# A nanobody against a helix-turn-helix protein

A methionine, with its flexible, sulfur-containing side chain, sits on a helix of this target, a helix-turn-helix protein from Bacteroidota.

Target sequence: MTILEIGDVMRKRRESLHLKQEDLSEMSGVGIKTIHLIEKGEGNPSYETLIKLFTILGMELIAKIKTIN

Starting nanobody: EVQLLESGGGEVQPGGSLRLSCAASGFTLSDPAMSWYRQAPGKQREWVSVIYSSGSTKYAESVKGRFTISRDNAKNTLYLQMSSLRAEDTAVYYCAKGGVYSRGGRLPRPPDYWGQGTLVTVKP

Computed backbone of the complex, before any changes:
Amino acid sequence: MTILEIGDVMRKRRESLHLKQEDLSEMSGVGIKTIHLIEKGEGNPSYETLIKLFTILGMELIAKIKTIN
Amino acid sequence: EVQLLESGGGEVQPGGSLRLSCAASGFTLSDPAMSWYRQAPGKQREWVSVIYSSGSTKYAESVKGRFTISRDNAKNTLYLQMSSLRAEDTAVYYCAKGGVYSRGGRLPRPPDYWGQGTLVTVKP
């Protein structure tokens, strides 16, 4: 999953909840510019930053083992 | 397992005060949004207050200025300090995990878990 894909999923989830980026910033404590960059598929957010946002949005990060062939 | 246990309900005179507690287990209280709801007899459950992971708080207009939501992360306990209580505040109060309050009073993400409730009765 790329940062572009993470940003897209996050934006779609936020919009489905009828939240503005400003609302998400207030709720999560993450700066609005950081949220904007992540949703554009830019930036290099830390795990902590992603978890702060995902917890508000009802999302989680899952690590999967790749299929070996 | 996530568990939420409310306590502190009881009977109180109009204008009086009560503090509700919600003991949380199975998760770190500071990570999700935490909220209080209430349900008066014959009414739908209504949102009262929320505290987010950032510490930001929001209140329903009917309780603003009279109720204060807070948490003690060391005790993993959520609180609702209620003051200037009125007859219309009589309800079963519920602690809830994960709800999100949006502009306009909508609840676009309902809570994931609920407590059993604690009854608050404001005497006539």

All structures and outcomes here are computed rather than measured, and real binding may differ.

Each trial makes substitutions in the parent sequence, the best binder so far, and is compared with it. Residues belong to the binder unless marked as the target's. Numbering runs sequentially along each chain, and CDR1, CDR2 and CDR3 are the nanobody's binding loops.

## The three binding loops

Trial 1. What does Val100Met + Arg109Met do in CDR3?

Prediction: The pair is disfavored by the calculation. Methionines replace a branched side chain and a positive one, but neither version is placed reliably on the target, so contacts cannot explain the result.

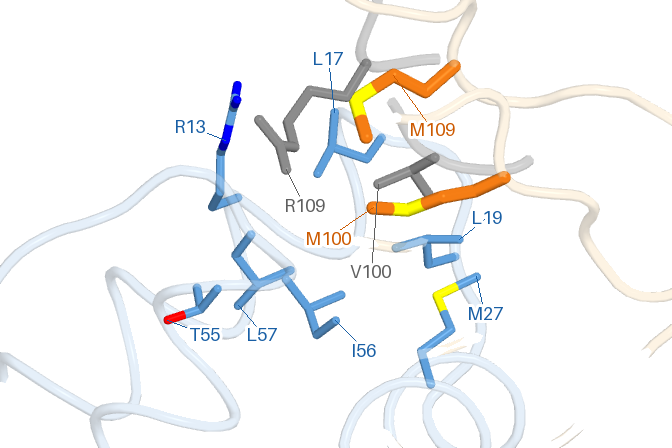
Val100Met + Arg109Met near target Leu17, Met27 and Ile56, with old side chains gray, new ones orange and target residues blue. Throughout, dashed lines are the polar contacts of just the one model drawn; the text counts only contacts that most of the models share.

Trial 2. How does Tyr52Met + Ser53Thr fare in CDR2?

Prediction: It comes out behind. An aromatic ring is removed and its neighbor gains a methyl group, while the binder's position stays uncertain.

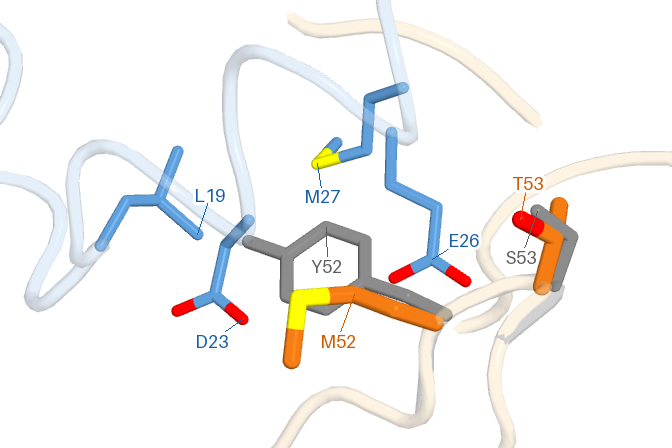
Tyr52Met + Ser53Thr near target Glu26 and Met27, with the old binder overlaid on the new pose.

Trial 3. What follows from Pro32Tyr in CDR1?

Prediction: A loss is expected. Replacing proline may loosen the loop, but there is no dependable complex to check this against.

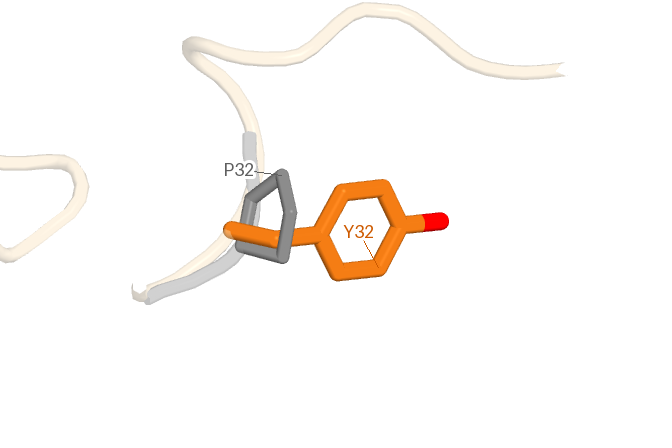
Pro32Tyr, with the old binder overlaid on the new pose and no target residue nearby.

Trial 4. What about Tyr52Asp + Pro108Trp, in CDR2 and CDR3?

Prediction: The pair is predicted to weaken binding. It adds a negative charge and a bulky ring without settling how the binder docks. The starting nanobody remains the parent sequence.

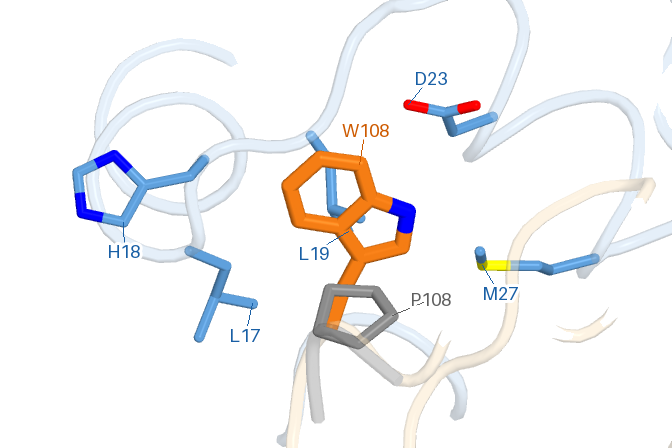
Pro108Trp near target Leu17, His18 and Leu19, with the old binder overlaid on the new pose.

## CDR1, CDR2 and the target helices

Trial 5. What does Ala33Pro do in CDR1?

Prediction: It brings a predicted gain and is carried forward. The binder now takes a well-defined position, with Pro33 against target Ile56. Proline restricts the backbone, so it may hold the loop in a shape that suits this helix.

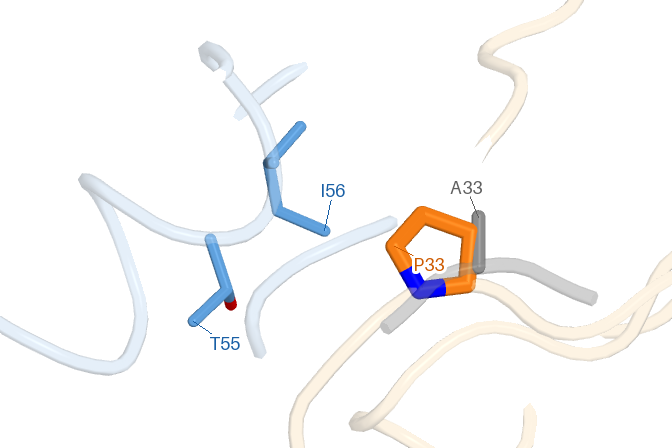
Ala33Pro beside target Thr55 and Ile56.

Trial 6. How does Pro33Glu + Tyr52Gly compare?

Prediction: It falls far behind. In the parent sequence, Pro33 rests on target Ile56 and Tyr52 on target Met27, whereas the variant has no reliable placement. Glutamate and glycine are probably poor partners for these nonpolar side chains, though their effects cannot be separated.

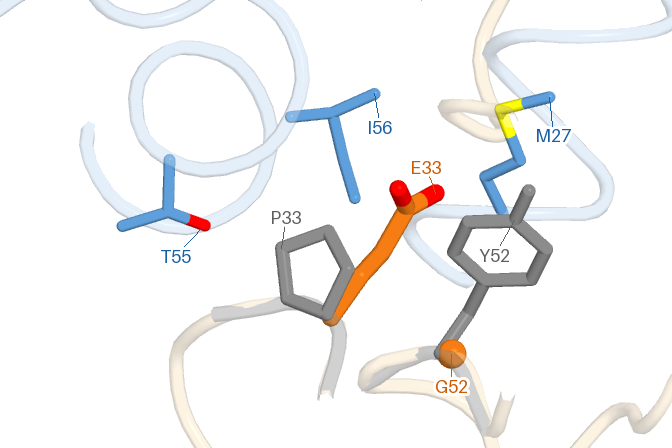
Pro33Glu + Tyr52Gly, overlaid on the earlier pose, near target Met27 and Ile56.

Trial 7. What happens with Asp31Lys in CDR1?

Prediction: The calculation strongly disfavors it. Asp31 hydrogen-bonds through its backbone to target Thr55, and with lysine the whole docking becomes uncertain. Lysine has the same backbone atoms, so that bond alone does not explain the loss. The charge reversal may matter.

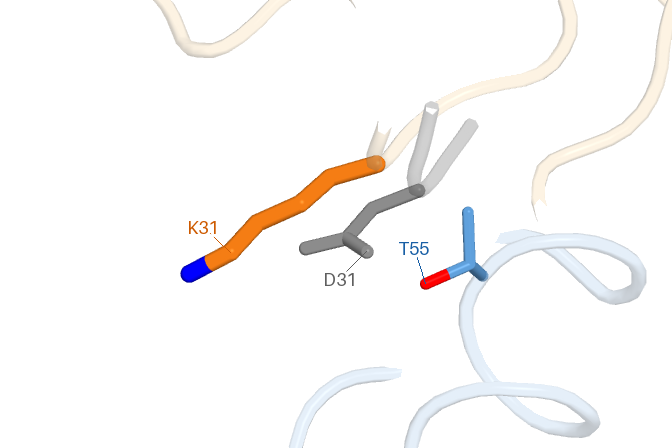
Asp31Lys beside target Thr55.

Trial 8. What comes of Pro32Thr + Ser53Leu?

Prediction: The pair is predicted to strengthen binding, and both substitutions are kept. Ser53 hydrogen-bonds to the backbone of target Met27. Leu53 makes a backbone-to-backbone bond there and also lies against target Lys52 and Thr55, whose carbon-rich portions can accommodate leucine. Position 32 only grazes target Thr55 either way. Elsewhere, Arg109 gains contact with target Leu17, and Asp31 loses its bond to target Thr55. Leucine's added packing is a plausible contributor, but neither substitution is tested alone.

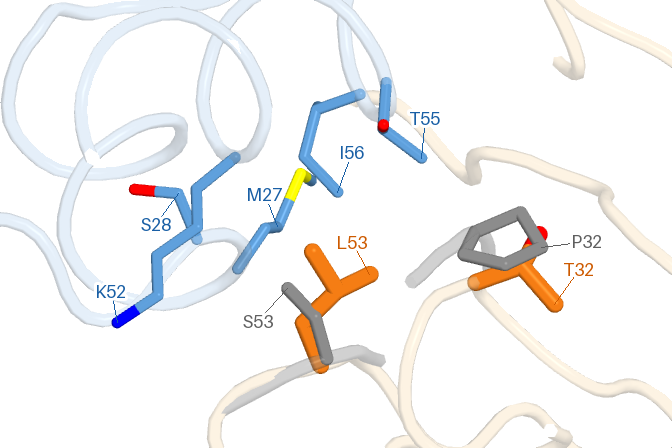
Pro32Thr + Ser53Leu near target Met27, Lys52 and Thr55.

Trial 9. How does Ser56Tyr fare in CDR2?

Prediction: The predicted loss is large. Ser56 nestles against target Glu26 and hydrogen-bonds to it, while the tyrosine variant has no dependable placement. A rigid ring may not fit where the small hydroxyl does.

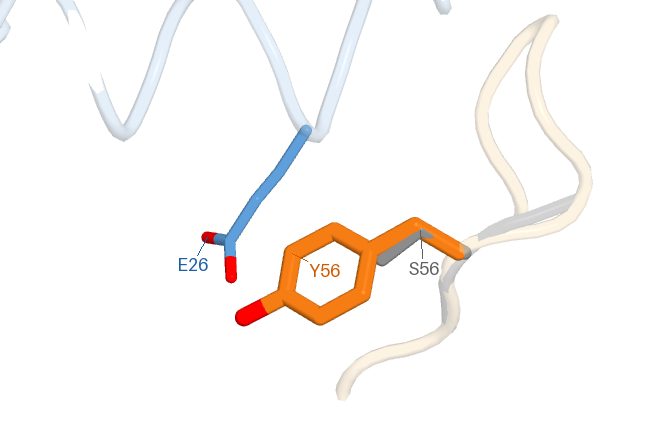
Ser56Tyr beside target Glu26.

## CDR3 and the CDR2 edge

Trial 10. What does Pro110Glu do in CDR3?

Prediction: The outcome is essentially unchanged, and the parent sequence stays. Neither residue keeps a consistent contact with the target, which may explain why such different side chains are tolerated.

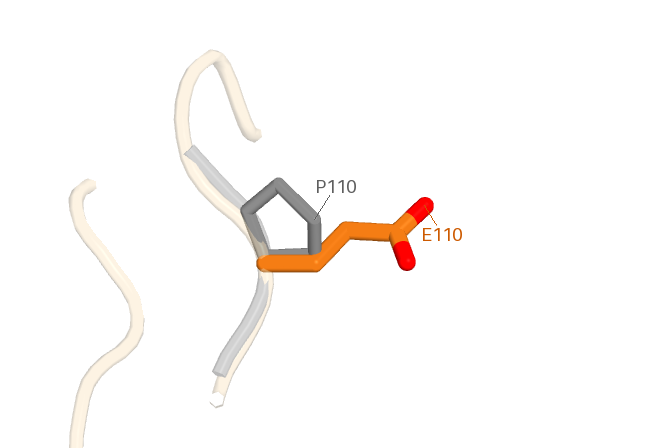
Pro110Glu, with no target residue close enough to draw.

Trial 11. What about Tyr52Glu + Ser56Gly?

Prediction: Binding is predicted to weaken sharply. The pair removes the ring that meets target Met27 and the hydroxyl beside target Glu26, and the docking becomes uncertain. Either change, or both, could be responsible.

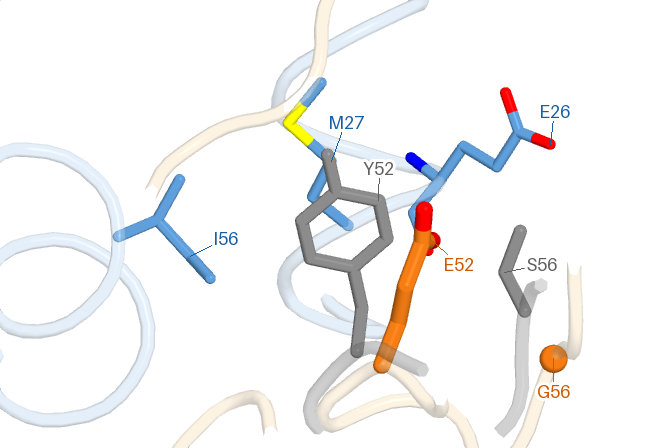
Tyr52Glu + Ser56Gly near target Glu26 and Met27.

Trial 12. How does Asp31Leu + Ser56Asn compare?

Prediction: It comes out behind. Position 31 only brushes target Thr55 before and after. Asn56 hardly reaches target Glu26, giving up serine's hydrogen bond and close fit. That may account for the loss, although removing the charge at 31 could also contribute.

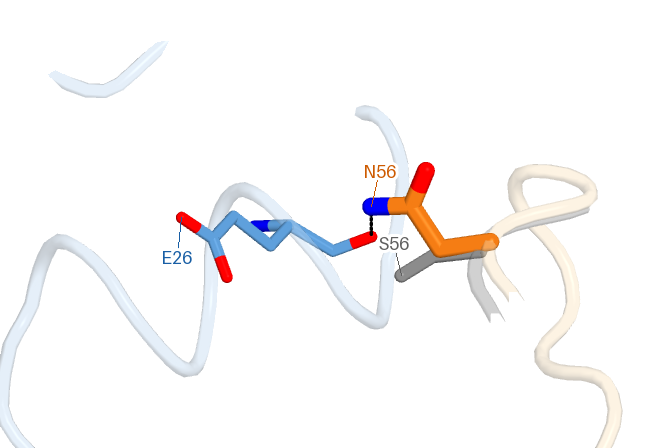
Ser56Asn beside target Glu26.

Trial 13. What follows from Pro108Leu in CDR3?

Prediction: It gives a large predicted gain and joins the parent sequence. Pro108 contacts target Leu17, whereas Leu108 settles against target Leu19 in the adjoining loop. Leucine's longer reach and freer backbone may allow a better hydrophobic fit. In addition, Leu53 picks up target Ser28, and Arg103 is no longer close to target Lys20, probably easing repulsion between positive charges.

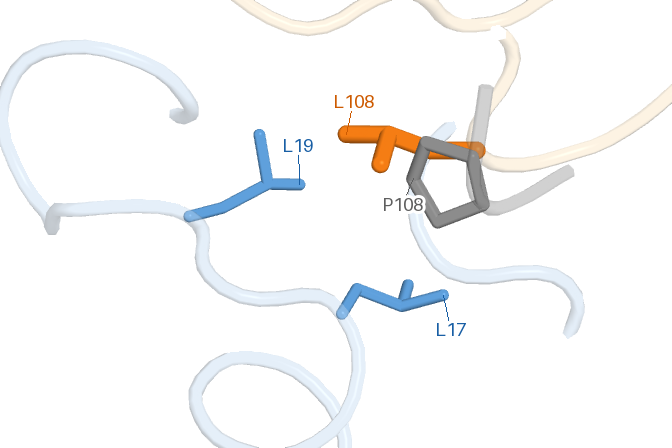
Pro108Leu beside target Leu17 and Leu19.

## Around target Glu26 and Met27

Trial 14. What happens with Tyr52Phe + Leu53Ile?

Prediction: The pair is strongly disfavored. Phe52 still meets target Met27. Ile53 keeps the backbone bond to that residue and the contacts with target Lys52 and Thr55, but trades target Ser28 for target Ile56.

More changes in CDR3. Val100 leaves target Met27 and Ile56 for target Leu17, Leu108 loses target Leu19, and Arg103 returns to the like-charged target Lys20. Dropping a hydroxyl and moving a branch point, taken together, appear to shift the wider interface.

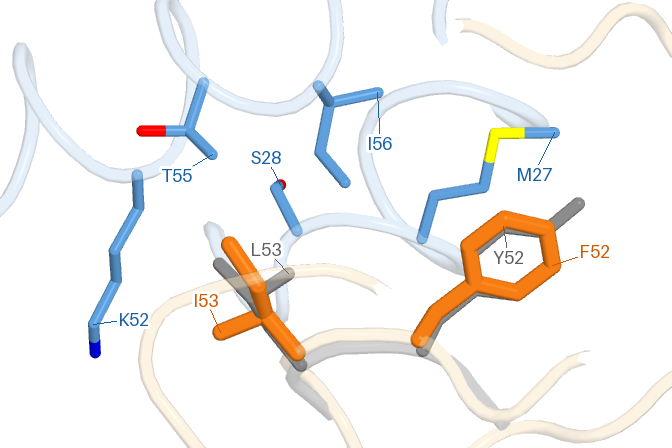
Tyr52Phe + Leu53Ile near target Met27, Ser28 and Ile56.

Trial 15. What does Ser56Lys do?

Prediction: It comes out about level and is not kept. Lysine stays against target Glu26 without serine's hydrogen bond, and Arg103 gains a salt bridge to target Glu22. Either the hydrogen bond is dispensable, it seems, or the new bridge offsets its loss.

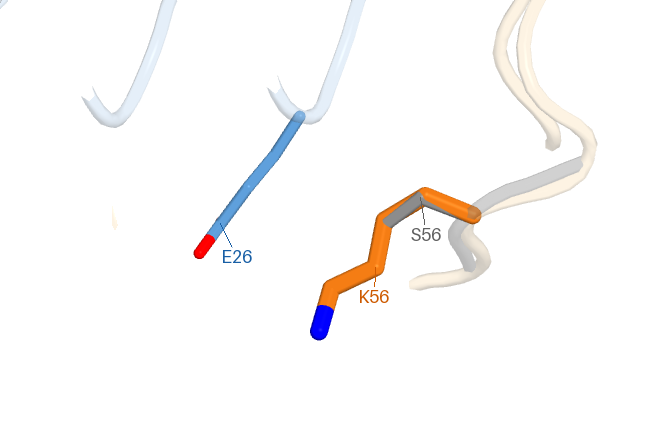
Ser56Lys beside target Glu26.

Trial 16. How does Val100Ile fare in CDR3?

Prediction: There is no appreciable change, so valine stays. Both branched side chains rest against target Met27 and Ile56, suggesting room for an extra carbon. Pro33 loses its contact with target Ile56 at no evident net cost.

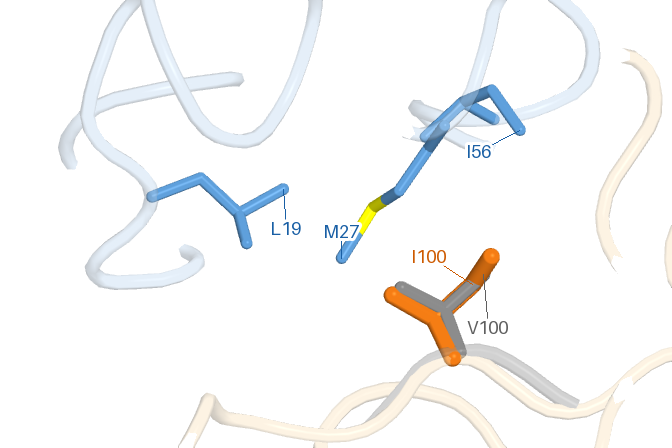
Val100Ile near target Leu19, Met27 and Ile56.

Trial 17. What comes of Asp31Asn + Leu53Phe?

Prediction: It lands far behind the parent sequence. Position 31 remains in marginal contact with target Thr55. Phe53 retains target Ser28 and Lys52, but loses target Thr55 and the backbone bond to target Met27. The ring may displace the loop, though its effect is not isolated.

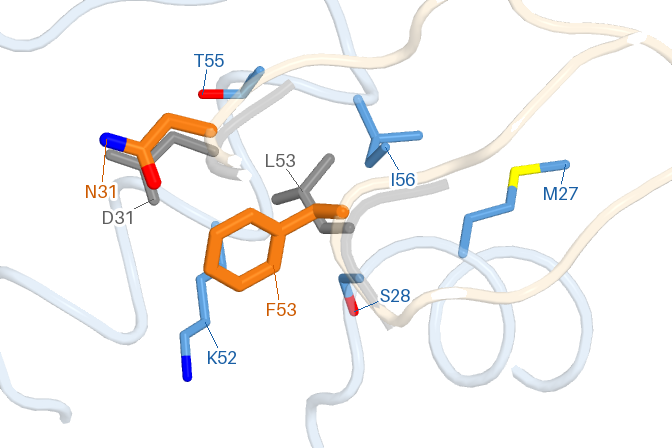
Asp31Asn + Leu53Phe near target Met27, Ser28, Lys52 and Thr55.

Trial 18. What about Tyr52Val + Leu53Asn?

Prediction: A large loss is expected. The ring against target Met27 gives way to a shorter side chain, and the leucine against target Ser28, Lys52 and Thr55 to a polar one. The binder no longer docks reliably, perhaps for lack of nonpolar surface.

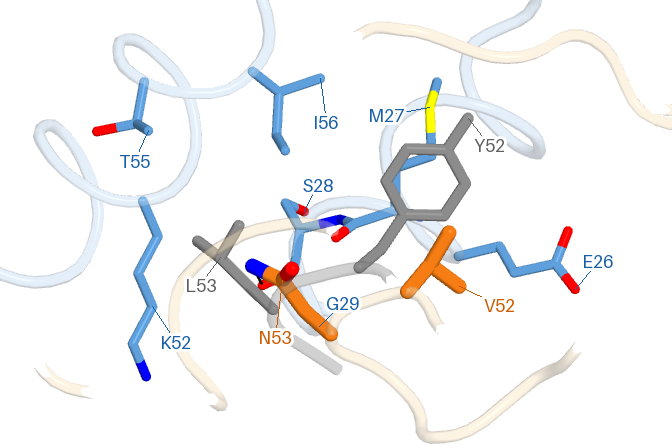
Tyr52Val + Leu53Asn near target Met27, Ser28, Lys52 and Thr55.

## The whole interface

The best design carries Pro32Thr + Ala33Pro + Ser53Leu + Pro108Leu. It comes out far ahead of the start in the prediction, with a confidently modelled interface.

Final sequence: EVQLLESGGGEVQPGGSLRLSCAASGFTLSDTPMSWYRQAPGKQREWVSVIYLSGSTKYAESVKGRFTISRDNAKNTLYLQMSSLRAEDTAVYYCAKGGVYSRGGRLLRPPDYWGQGTLVTVKP

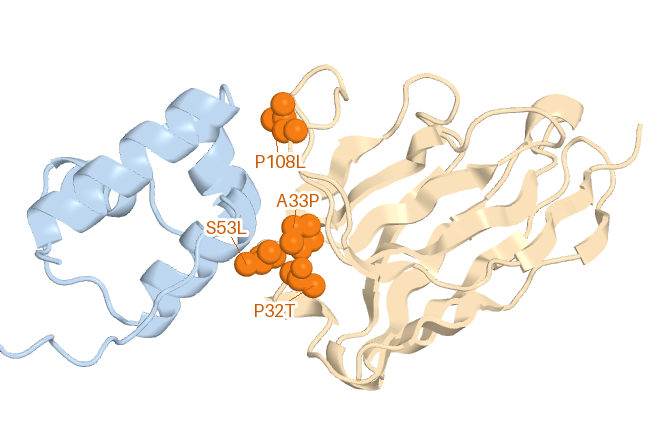
The final complex, with the target pale blue, the binder pale orange and side chains that differ from the start as orange spheres.

The predictions favor a binder that covers the target's hydrophobic residues: proline at 33 by target Ile56, leucine at 108 on target Leu19, and valine or isoleucine at 100 against target Met27 and Ile56. They also favor tyrosine at 52 and leucine at 53, although these positions are only varied in paired substitutions.

Polar contacts complete the modelled site. Leu53 and Ser54 bond to the backbone of target Met27, serine or lysine suits position 56 beside target Glu26, and Arg103 forms a salt bridge with target Asp23. Arg109 lies against target Leu17, Leu57 and Gly58 and bonds to the backbone of target Thr55 and Ile56, despite the nearby positive charge of target Arg13.

The calculation argues against lysine at 31, tyrosine at 56, and combinations that replace Tyr52 or Leu53, even with close chemical relatives.